The target is a DUF2442 domain-containing protein from Pseudomonadota.

Target sequence: MAIQATVTTVYGEERLLYIRLNNMETSNHGVTSQAKFRGFLSMEAYDNKNHFMWEQDIEFIADVSQPLWPQAYEALKAEADLTDAVDLMD

Starting binder sequence: MKVRVRIVVEDIETGEKKEFVFTSEDEDELLEFLSNLNFEYLKDEFPELKELLKSPDTTIRIDIEDL

This is the structural model for those sequences.
């Protein structure tokens, strides 16, 4: 699971990146949840273990009765900064 | 590509934690696993987590580690 979106890289350049969820943490009740996303030049760059060029932490409320990993991606897309986000089937 | 997923369940008050590491030669397999992972799945697959998952102070951390 991944998304493609235009972000400002750590080098200050606007680029369309391949963004993946790196890690997440949620409490037993889902109230204090956080996720770390990392952006790579492409899926190939990720597969080749190249360094990410963008990173963002988000906080969100999770429903622990539902799959956790997809909820983090939905929360990222709900942050208004990713105007051109497109889901990638991987 | 070999991919590793690490799941850590920890009660932050007592410091008790359990750690599970999963690897696959097929990343799509691990992503499918993560797409279906919730608390009921963890309780069913890992009975030792039942008591930890009852505690209101328990956190679950999930990391993807590339190998």
């Amino acid at each position: 699971m991944a998304i493609q979106a235009t972000v400002t890289t750590v080098y200050g350049e606007e680029r369309l990146l391949y963004i993946r969820l790196n890690n997440m943490e949620t409490s037993n009740h889902g109230v204090t949840s956080q996720a770390k996303f990392r952006g790579f030049l492409s899926m190939e760059a990720y597969d080749n273990k190249n360094h990410f060029m963008w990173e963002q932490d988000i906080e969100f409320i999770a429903d622990v009765s539902q799959p956790l990993w997809p909820q983090a991606y939905e929360a990222l897309k709900a942050e208004a900064d990713l105007t051109d986000a497109v889901d990638l089937m991987d | 590509m070999k991919v590793r997923v690490r799941i850590v369940v920890e009660d932050i008050e007592t410091g008790e934690k359990k750690e599970f590491v999963f690897t696959s030669e097929d990343e799509d397999e691990l992503l499918e696993f993560l797409s279906n992972l919730n608390f009921e799945y963890l309780k069913d697959e890992f009975p030792e987590l039942k008591e930890l998952l009852k505690s209101p102070d328990t956190t679950i951390r999930i990391d993807i580690e590339d190998l």

All structures and binding outcomes described here are computed, not measured.

## Threonine 59 to asparagine

The first mutant changes threonine 59 to asparagine in the binder's third strand, where the threonine only grazes target Glu25, Thr26 and Ser27. Predicted binding is essentially unchanged. Asn59 hydrogen-bonds to Glu25, but binder Phe39 loses a backbone hydrogen bond to target Val64, so gains and losses may cancel. The starting design remains the current lead.

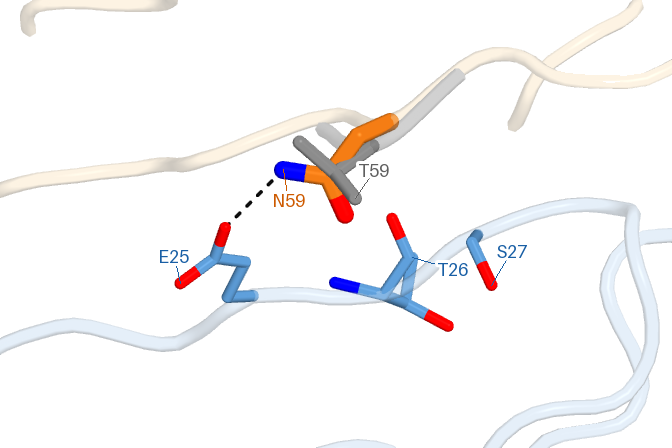
Threonine 59 to asparagine beside target Glu25, Thr26 and Ser27, with the old side chain gray, the new one orange and target residues blue. The close-ups each come from a single predicted structure, whose polar contacts are dashed; some don't hold up in repeat predictions, and the text doesn't count them.

## Leucine 31 to tyrosine

Leu31, in the binder's first helix, lightly touches target Met1, Arg20 and Asp90. Changing leucine 31 to tyrosine leaves the design about level by the score. The ring rests against the target's Met1, apparently to little benefit, and the mutation is not kept.

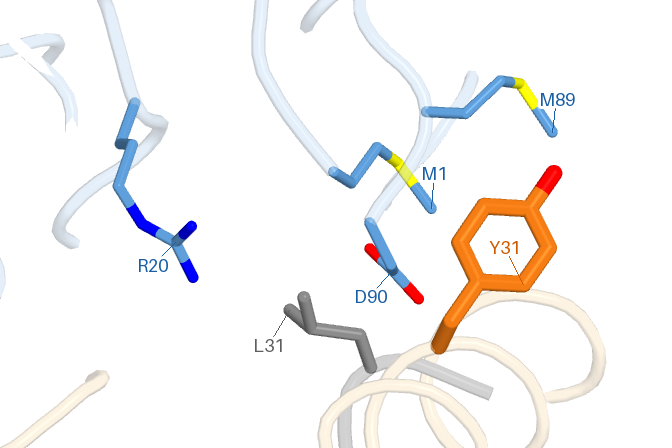
Leucine 31 to tyrosine, with target Met1, Arg20, Met89 and Asp90.

## Asparagine 38 to serine

This mutant changes asparagine 38 to serine. The loop asparagine lies against target Ser65 and Gln66 and hydrogen-bonds to the Ser65 backbone. The exchange is expected neither to help nor to hurt, and is set aside. Ser38 keeps only the Gln66 contact, while binder Glu40 moves against Ser65, suggesting that the hydrogen bond is dispensable.

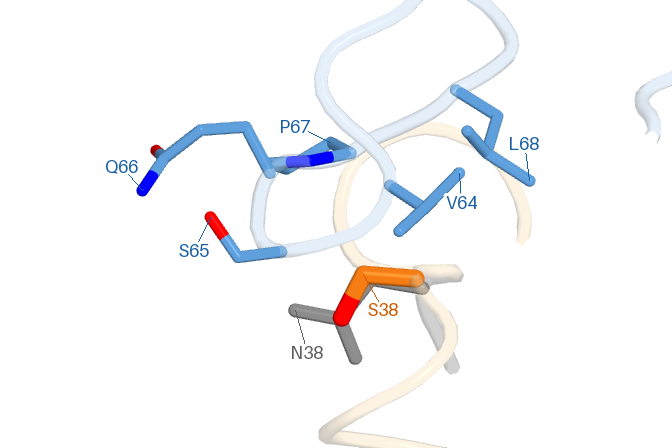
Asparagine 38 to serine, with target Val64 through Leu68.

## Serine 35 to leucine

In the binder's first helix, Ser35 just reaches target Met1, Pro67 and Pro70. With serine 35 changed to leucine, predicted binding stays about the same. Leucine settles against Met1 and Pro70, but this added nonpolar contact seems to count for little, and the current lead stands.

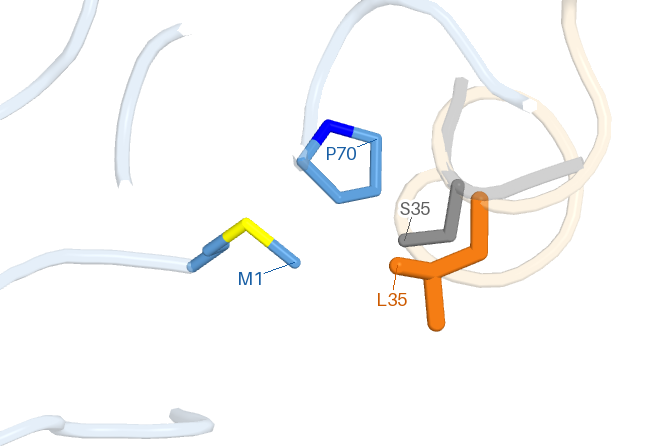
Serine 35 to leucine, with target Met1 and Pro70.

## Glutamate 27 to lysine

Changing glutamate 27 to lysine reverses a charge in the binder's first helix. The glutamate forms a salt bridge with target Arg20 but also sits near the like-charged Asp47. Predicted binding is stronger, and the mutant becomes the current lead. Lys27 only brushes target Met43 and Asp90, while binder Leu31 gains contact with Met89. A positive charge probably suits this acidic neighborhood well enough to outweigh the lost salt bridge.

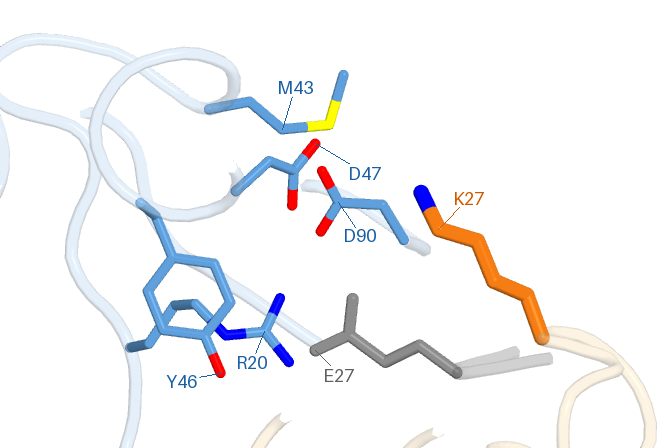
Glutamate 27 to lysine, with target Arg20, Met43, Tyr46, Asp47 and Asp90.

## Positions 54, 55 and 62

Three mutations come together: lysine 54 to threonine, serine 55 to histidine and isoleucine 62 to glycine. The backbone of Lys54, in the third helix, hydrogen-bonds to target His29, which the loop residue Ser55 grazes. Ile62, in the third strand, pairs with the backbone of target Met24 and contacts the Met24 and Trp69 side chains.

The mutant is expected to be a much weaker binder and is dropped. Thr54 loses steady contact, the His55 backbone bonds to target Asn28, and Gly62 keeps only the strand pairing. Removing a hydrophobic side chain and loosening the strand is a plausible cause, though the three effects cannot be separated.

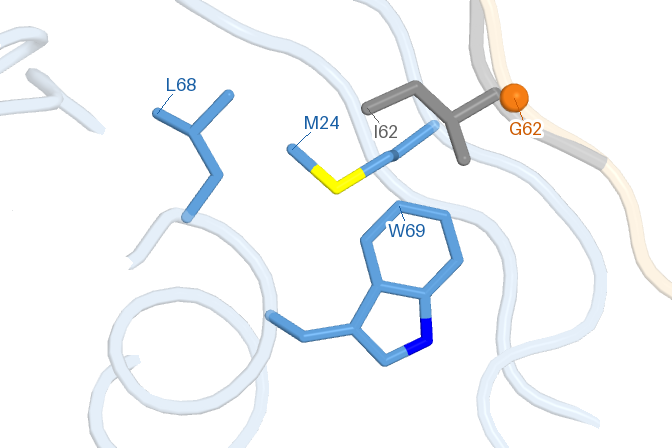
Isoleucine 62 to glycine, with target Met24, Leu68 and Trp69.

## Positions 36, 56 and 63

The next mutant combines asparagine 36 to glutamine, proline 56 to isoleucine and aspartate 63 to arginine. Asn36, in the first helix, grazes target Pro67. The loop residue Pro56 lies against target Asn28 and shares a backbone hydrogen bond with it, and Asp63, in the third strand, rests on target Asn23.

By the model, this design is less likely to bind, so the current lead stays. Gln36 still grazes Pro67, the Ile56 backbone bonds to target His29 instead of Asn28, and Arg63 adds a salt bridge to target Glu25. Losing the rigid proline or the aspartate may cost more than that bridge returns.

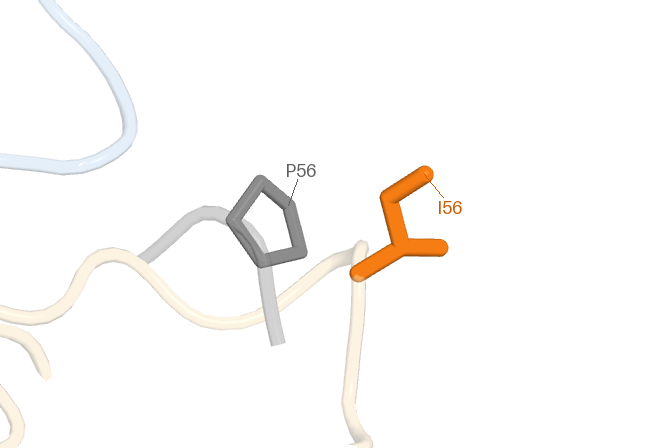
Proline 56 to isoleucine, with the old binder laid onto the new pose and no target residue near enough to draw.

## Positions 34, 57 and 60

Here the mutations are leucine 34 to glutamate, aspartate 57 to asparagine and isoleucine 60 to valine. Leu34, in the first helix, leans on target Trp69, and the loop residue Asp57 has no lasting target contact. Ile60, in the third strand, lies against target Thr26 and pairs with its backbone.

Predicted binding is much stronger, and all three mutations pass into the current lead. Glu34 touches the target's Met1 and Trp69, hydrogen-bonds to the Met1 backbone and to Trp69, and forms a salt bridge with Arg20. Asn57 skims target Asn28 and His29, and Val60 keeps the strand pairing. The glutamate is the likeliest contributor, since its carboxylate satisfies polar groups that leucine cannot, but it is not tested alone.

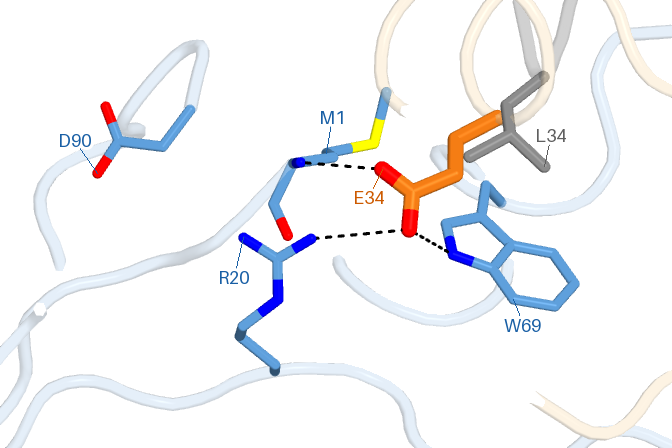
Leucine 34 to glutamate, with target Met1, Arg20, Trp69 and Asp90.

## Positions 34, 37 and 63

This mutant carries glutamate 34 to tyrosine, leucine 37 to tyrosine and aspartate 63 to serine. Glu34 bonds to target Met1, Arg20 and Trp69, and Asp63 rests on target Asn23. The loop residue Leu37 touches Trp69 and shares a backbone hydrogen bond with target Leu68.

The result is far inferior by the score and is discarded. Tyr34 keeps the packing but none of the polar bonds, Tyr37 adds packing against Leu68, and Ser63 hardly reaches the target. A salt bridge that the current lead makes between its Lys27 and target Asp47 also disappears. Aromatic bulk seems a poor substitute for these polar contacts, although no one mutation can be blamed.

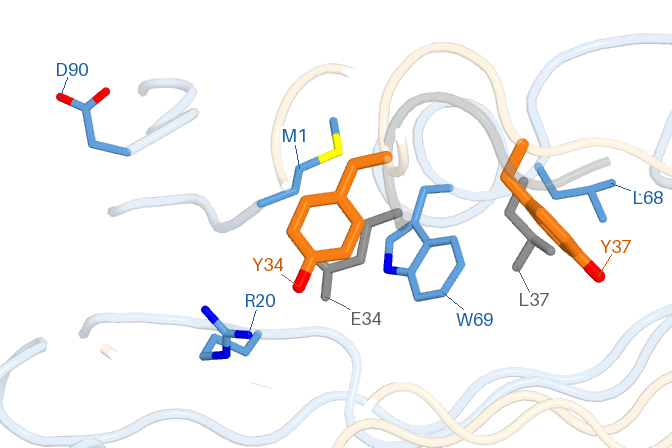
Glutamate 34 to tyrosine and leucine 37 to tyrosine, with target Met1, Arg20, Leu68, Trp69 and Asp90.

## Phenylalanine 39 to serine

Phe39, in the binder's second helix, fits against target Thr26, Ser27, Asn28 and Val64, with a backbone hydrogen bond to Val64. Changing phenylalanine 39 to serine is expected to hurt greatly, and the mutation is rejected. The mutant cannot be placed on the target with confidence, so its contacts are unknown. The ring probably serves as an anchor, filling space that a small polar side chain leaves empty.

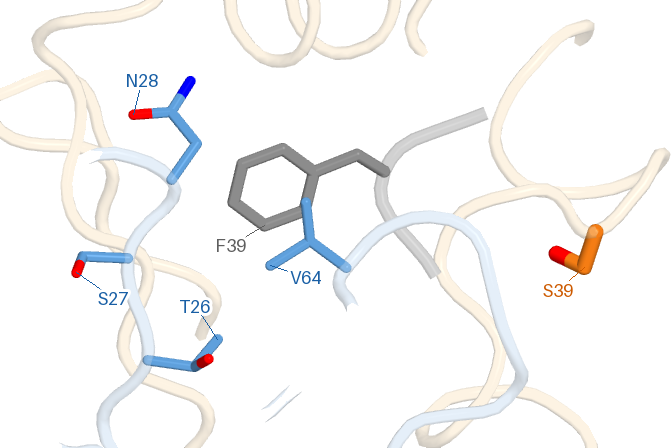
Phenylalanine 39 to serine, laid onto the earlier design's pose, with target Thr26, Ser27, Asn28 and Val64.

## Aspartate 63 to asparagine

Changing aspartate 63 to asparagine removes the charge from the strand residue resting on target Asn23 while preserving its shape. Predicted binding is much weaker, and the aspartate stays. Asn63 keeps that contact and adds a hydrogen bond to the target's Asn22 backbone, though binder Lys27 loses its bridge to Asp47. The local contacts do not explain the loss. Every mutant lacking this aspartate has fallen behind, so its charge may matter indirectly.

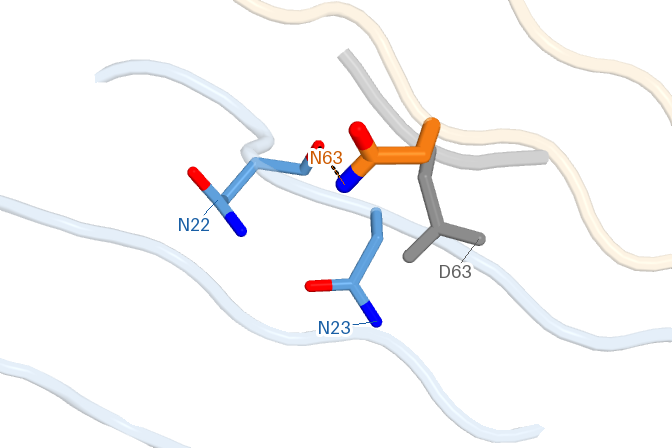
Aspartate 63 to asparagine, with target Asn22 and Asn23.

## Asparagine 38 to tyrosine

Binder Asn38 still touches target Ser65 and Gln66 and bonds to the Ser65 backbone. The mutant with asparagine 38 changed to tyrosine is expected to be a weaker binder and is not kept. Tyr38 touches both residues without the hydrogen bond. Since serine gave up that bond harmlessly in an earlier design, the ring's bulk is the likelier problem.

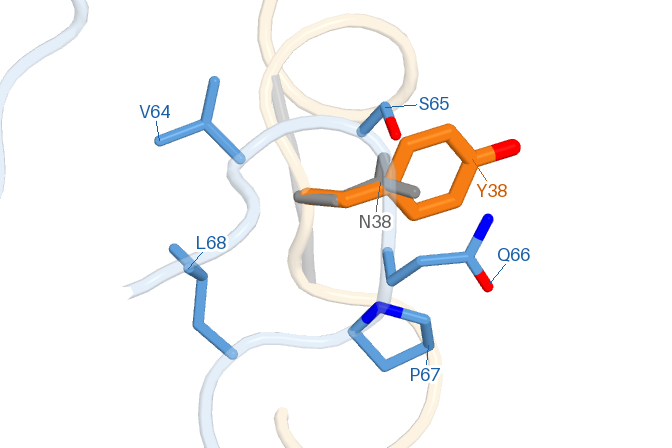
Asparagine 38 to tyrosine, with target Val64 through Leu68.

## Leucine 53 to lysine

This mutant changes leucine 53 to lysine in the binder's third helix, where the leucine only skims target Asn28. It is less likely to bind, by the model, and the current lead is retained. Lys53 makes no consistent target contact. So small an interface change explains little, and the leucine may instead support the binder's own fold.

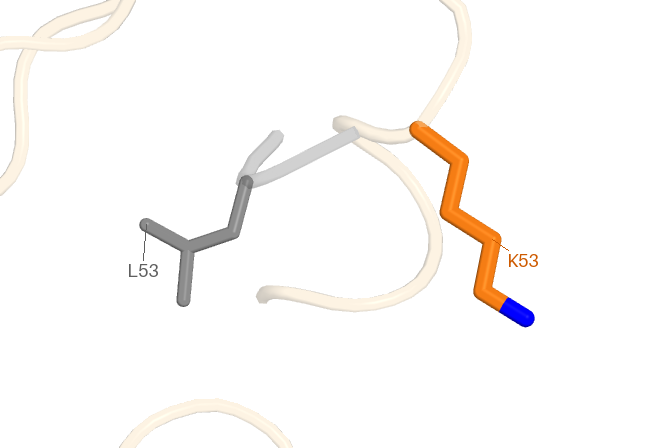
Leucine 53 to lysine, with the old binder laid onto the new pose and no target residue near enough to draw.

## Leucine 37 to valine

Changing leucine 37 to valine shortens the loop residue that touches target Trp69 and bonds to the Leu68 backbone. The mutation is expected to help, and it enters the current lead. Val37 preserves both contacts, and binder Arg61 now rests on target Asn23. The contacts give no clear reason, but a compact, branched side chain may fit or steady the loop better.

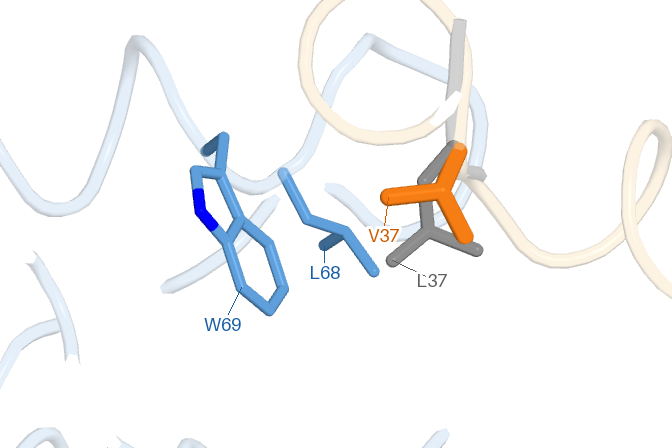
Leucine 37 to valine, with target Leu68 and Trp69.

## Threonine 59 to asparagine in a new background

The mutation of threonine 59 to asparagine returns, with the threonine now lying against target Glu25. Again predicted binding hardly moves, and threonine stays. This time Asn59 hydrogen-bonds to target His29, while binder Asp66 loses contact with target Lys49. Either small polar residue appears adequate here.

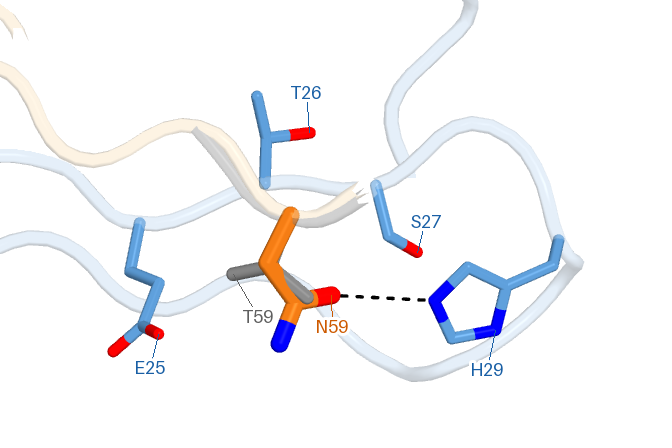
Threonine 59 to asparagine, with target Glu25, Thr26, Ser27 and His29.

## Isoleucine 62 to asparagine

Binder Ile62 pairs with the backbone of target Met24 and presses against Trp69. With isoleucine 62 changed to asparagine, the design is far inferior by the score and is abandoned. Asn62 retains both contacts, but binder Glu34 loses its hydrogen bond to Trp69 and Lys27 its bridge to Asp47. Together with the glycine mutant, this suggests that the position needs a substantial hydrophobic side chain.

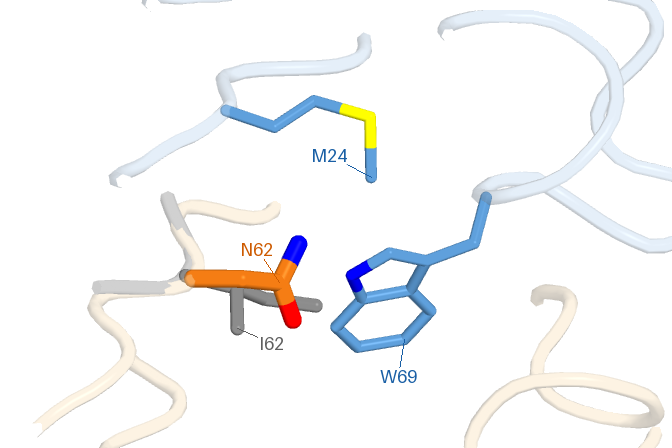
Isoleucine 62 to asparagine, with target Met24 and Trp69.

## Positions 1, 37 and 59

This mutant joins methionine 1 to asparagine, valine 37 to glutamine and threonine 59 to serine. The binder's Met1 rests on target Tyr46, Val37 touches Trp69 and bonds to the Leu68 backbone, and Thr59 lies against Glu25.

The combination is expected to hurt badly and is not carried forward. Asn1 merely grazes target Asp47, Gln37 keeps the backbone bond but leaves Trp69, and Ser59 hydrogen-bonds to Glu25. The bonds from binder Glu34 to Trp69 and from Lys27 to Asp47 also vanish. Giving up two nonpolar contacts with aromatic rings is a likely cause, with each mutation's share unknown.

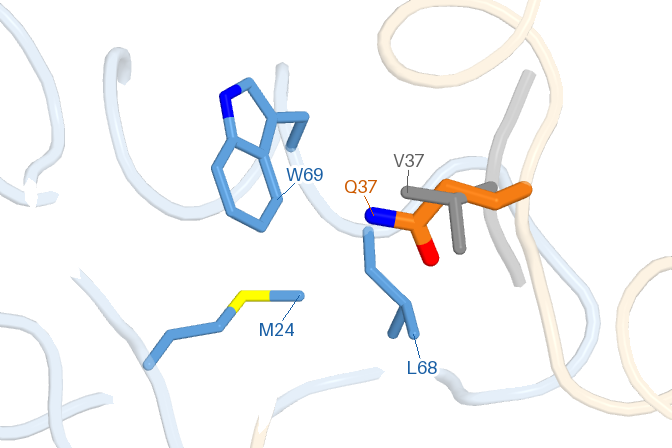
Valine 37 to glutamine, with target Met24, Leu68 and Trp69.

## Lysine 2 to arginine

Near the binder's amino terminus, Lys2 makes glancing contact with target Lys49. Changing lysine 2 to arginine has no appreciable effect on predicted binding, and the current lead stands. Arg2 keeps the same charge and the same faint contact, which probably explains the tolerance.

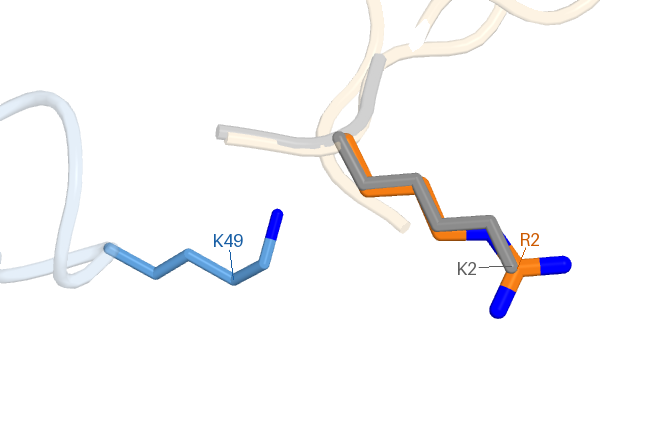
Lysine 2 to arginine, with target Lys49.

## Glutamate 34 to tyrosine

The change of glutamate 34 to tyrosine is now made alone, replacing the helix residue that bonds to target Met1, Arg20 and Trp69. Predicted binding is weaker, and the glutamate is retained. Tyr34 still contacts Met1 and Trp69 but loses the hydrogen bonds and salt bridge, and a new bridge from binder Arg61 to target Glu25 evidently does not compensate. The site appears to reward a carboxylate over packing alone.

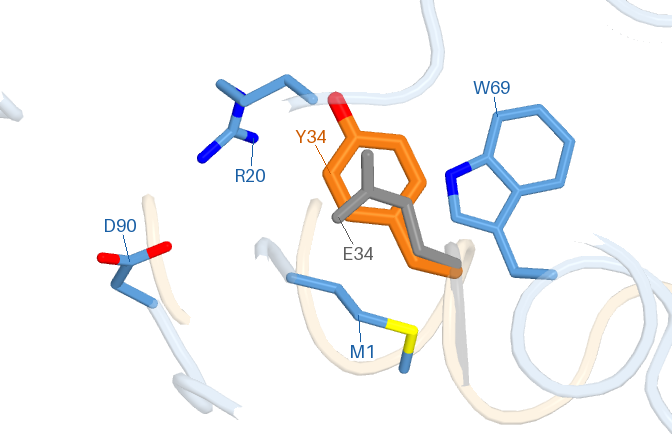
Glutamate 34 to tyrosine, with target Met1, Arg20, Trp69 and Asp90.

## The final design and the target's preferences

The best design overall is the current lead, which carries glutamate 27 to lysine, leucine 34 to glutamate, leucine 37 to valine, aspartate 57 to asparagine and isoleucine 60 to valine. It is expected to be a much stronger binder than the starting design, and its interface is modelled with confidence.

Final binder sequence: MKVRVRIVVEDIETGEKKEFVFTSEDKDELLEFESNVNFEYLKDEFPELKELLKSPNTTVRIDIEDL

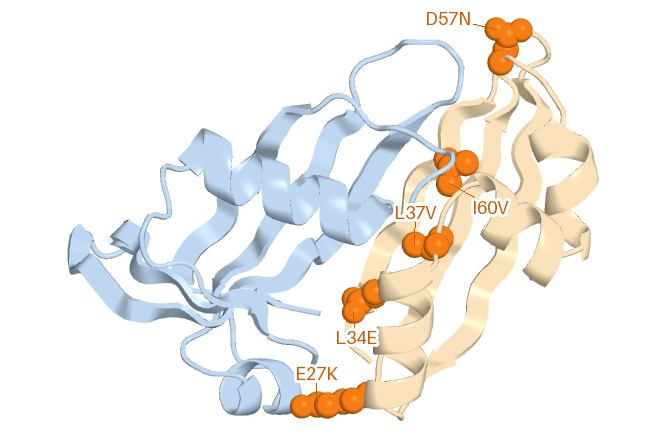
The final complex, with the target pale blue, the binder pale orange and side chains that differ from the start as orange spheres.

The predictions favor a binder strand whose backbone, at positions 58, 60, 62 and 64, pairs with target Asn28, Thr26, Met24 and Asn22. They favor hydrophobic side chains around target Trp69, supplied by Val37, Ile62 and Ile64, and a large ring at binder position 39 between target Thr26 and Val64. The preferred charges are a glutamate at binder position 34, reaching target Arg20, Trp69 and the Met1 backbone, and a lysine at 27, near target Asp47. Binder Asp63 and Leu53 also appear worth keeping, for reasons the contacts leave unclear.

The predictions disfavor small or polar replacements at binder positions 39 and 62, tyrosine at 34 or 38, and neutralizing Asp63. Positions 2, 31, 35 and 59 tolerate the single changes tried, but extra contacts at 31, 35 and 59 bring no predicted gain.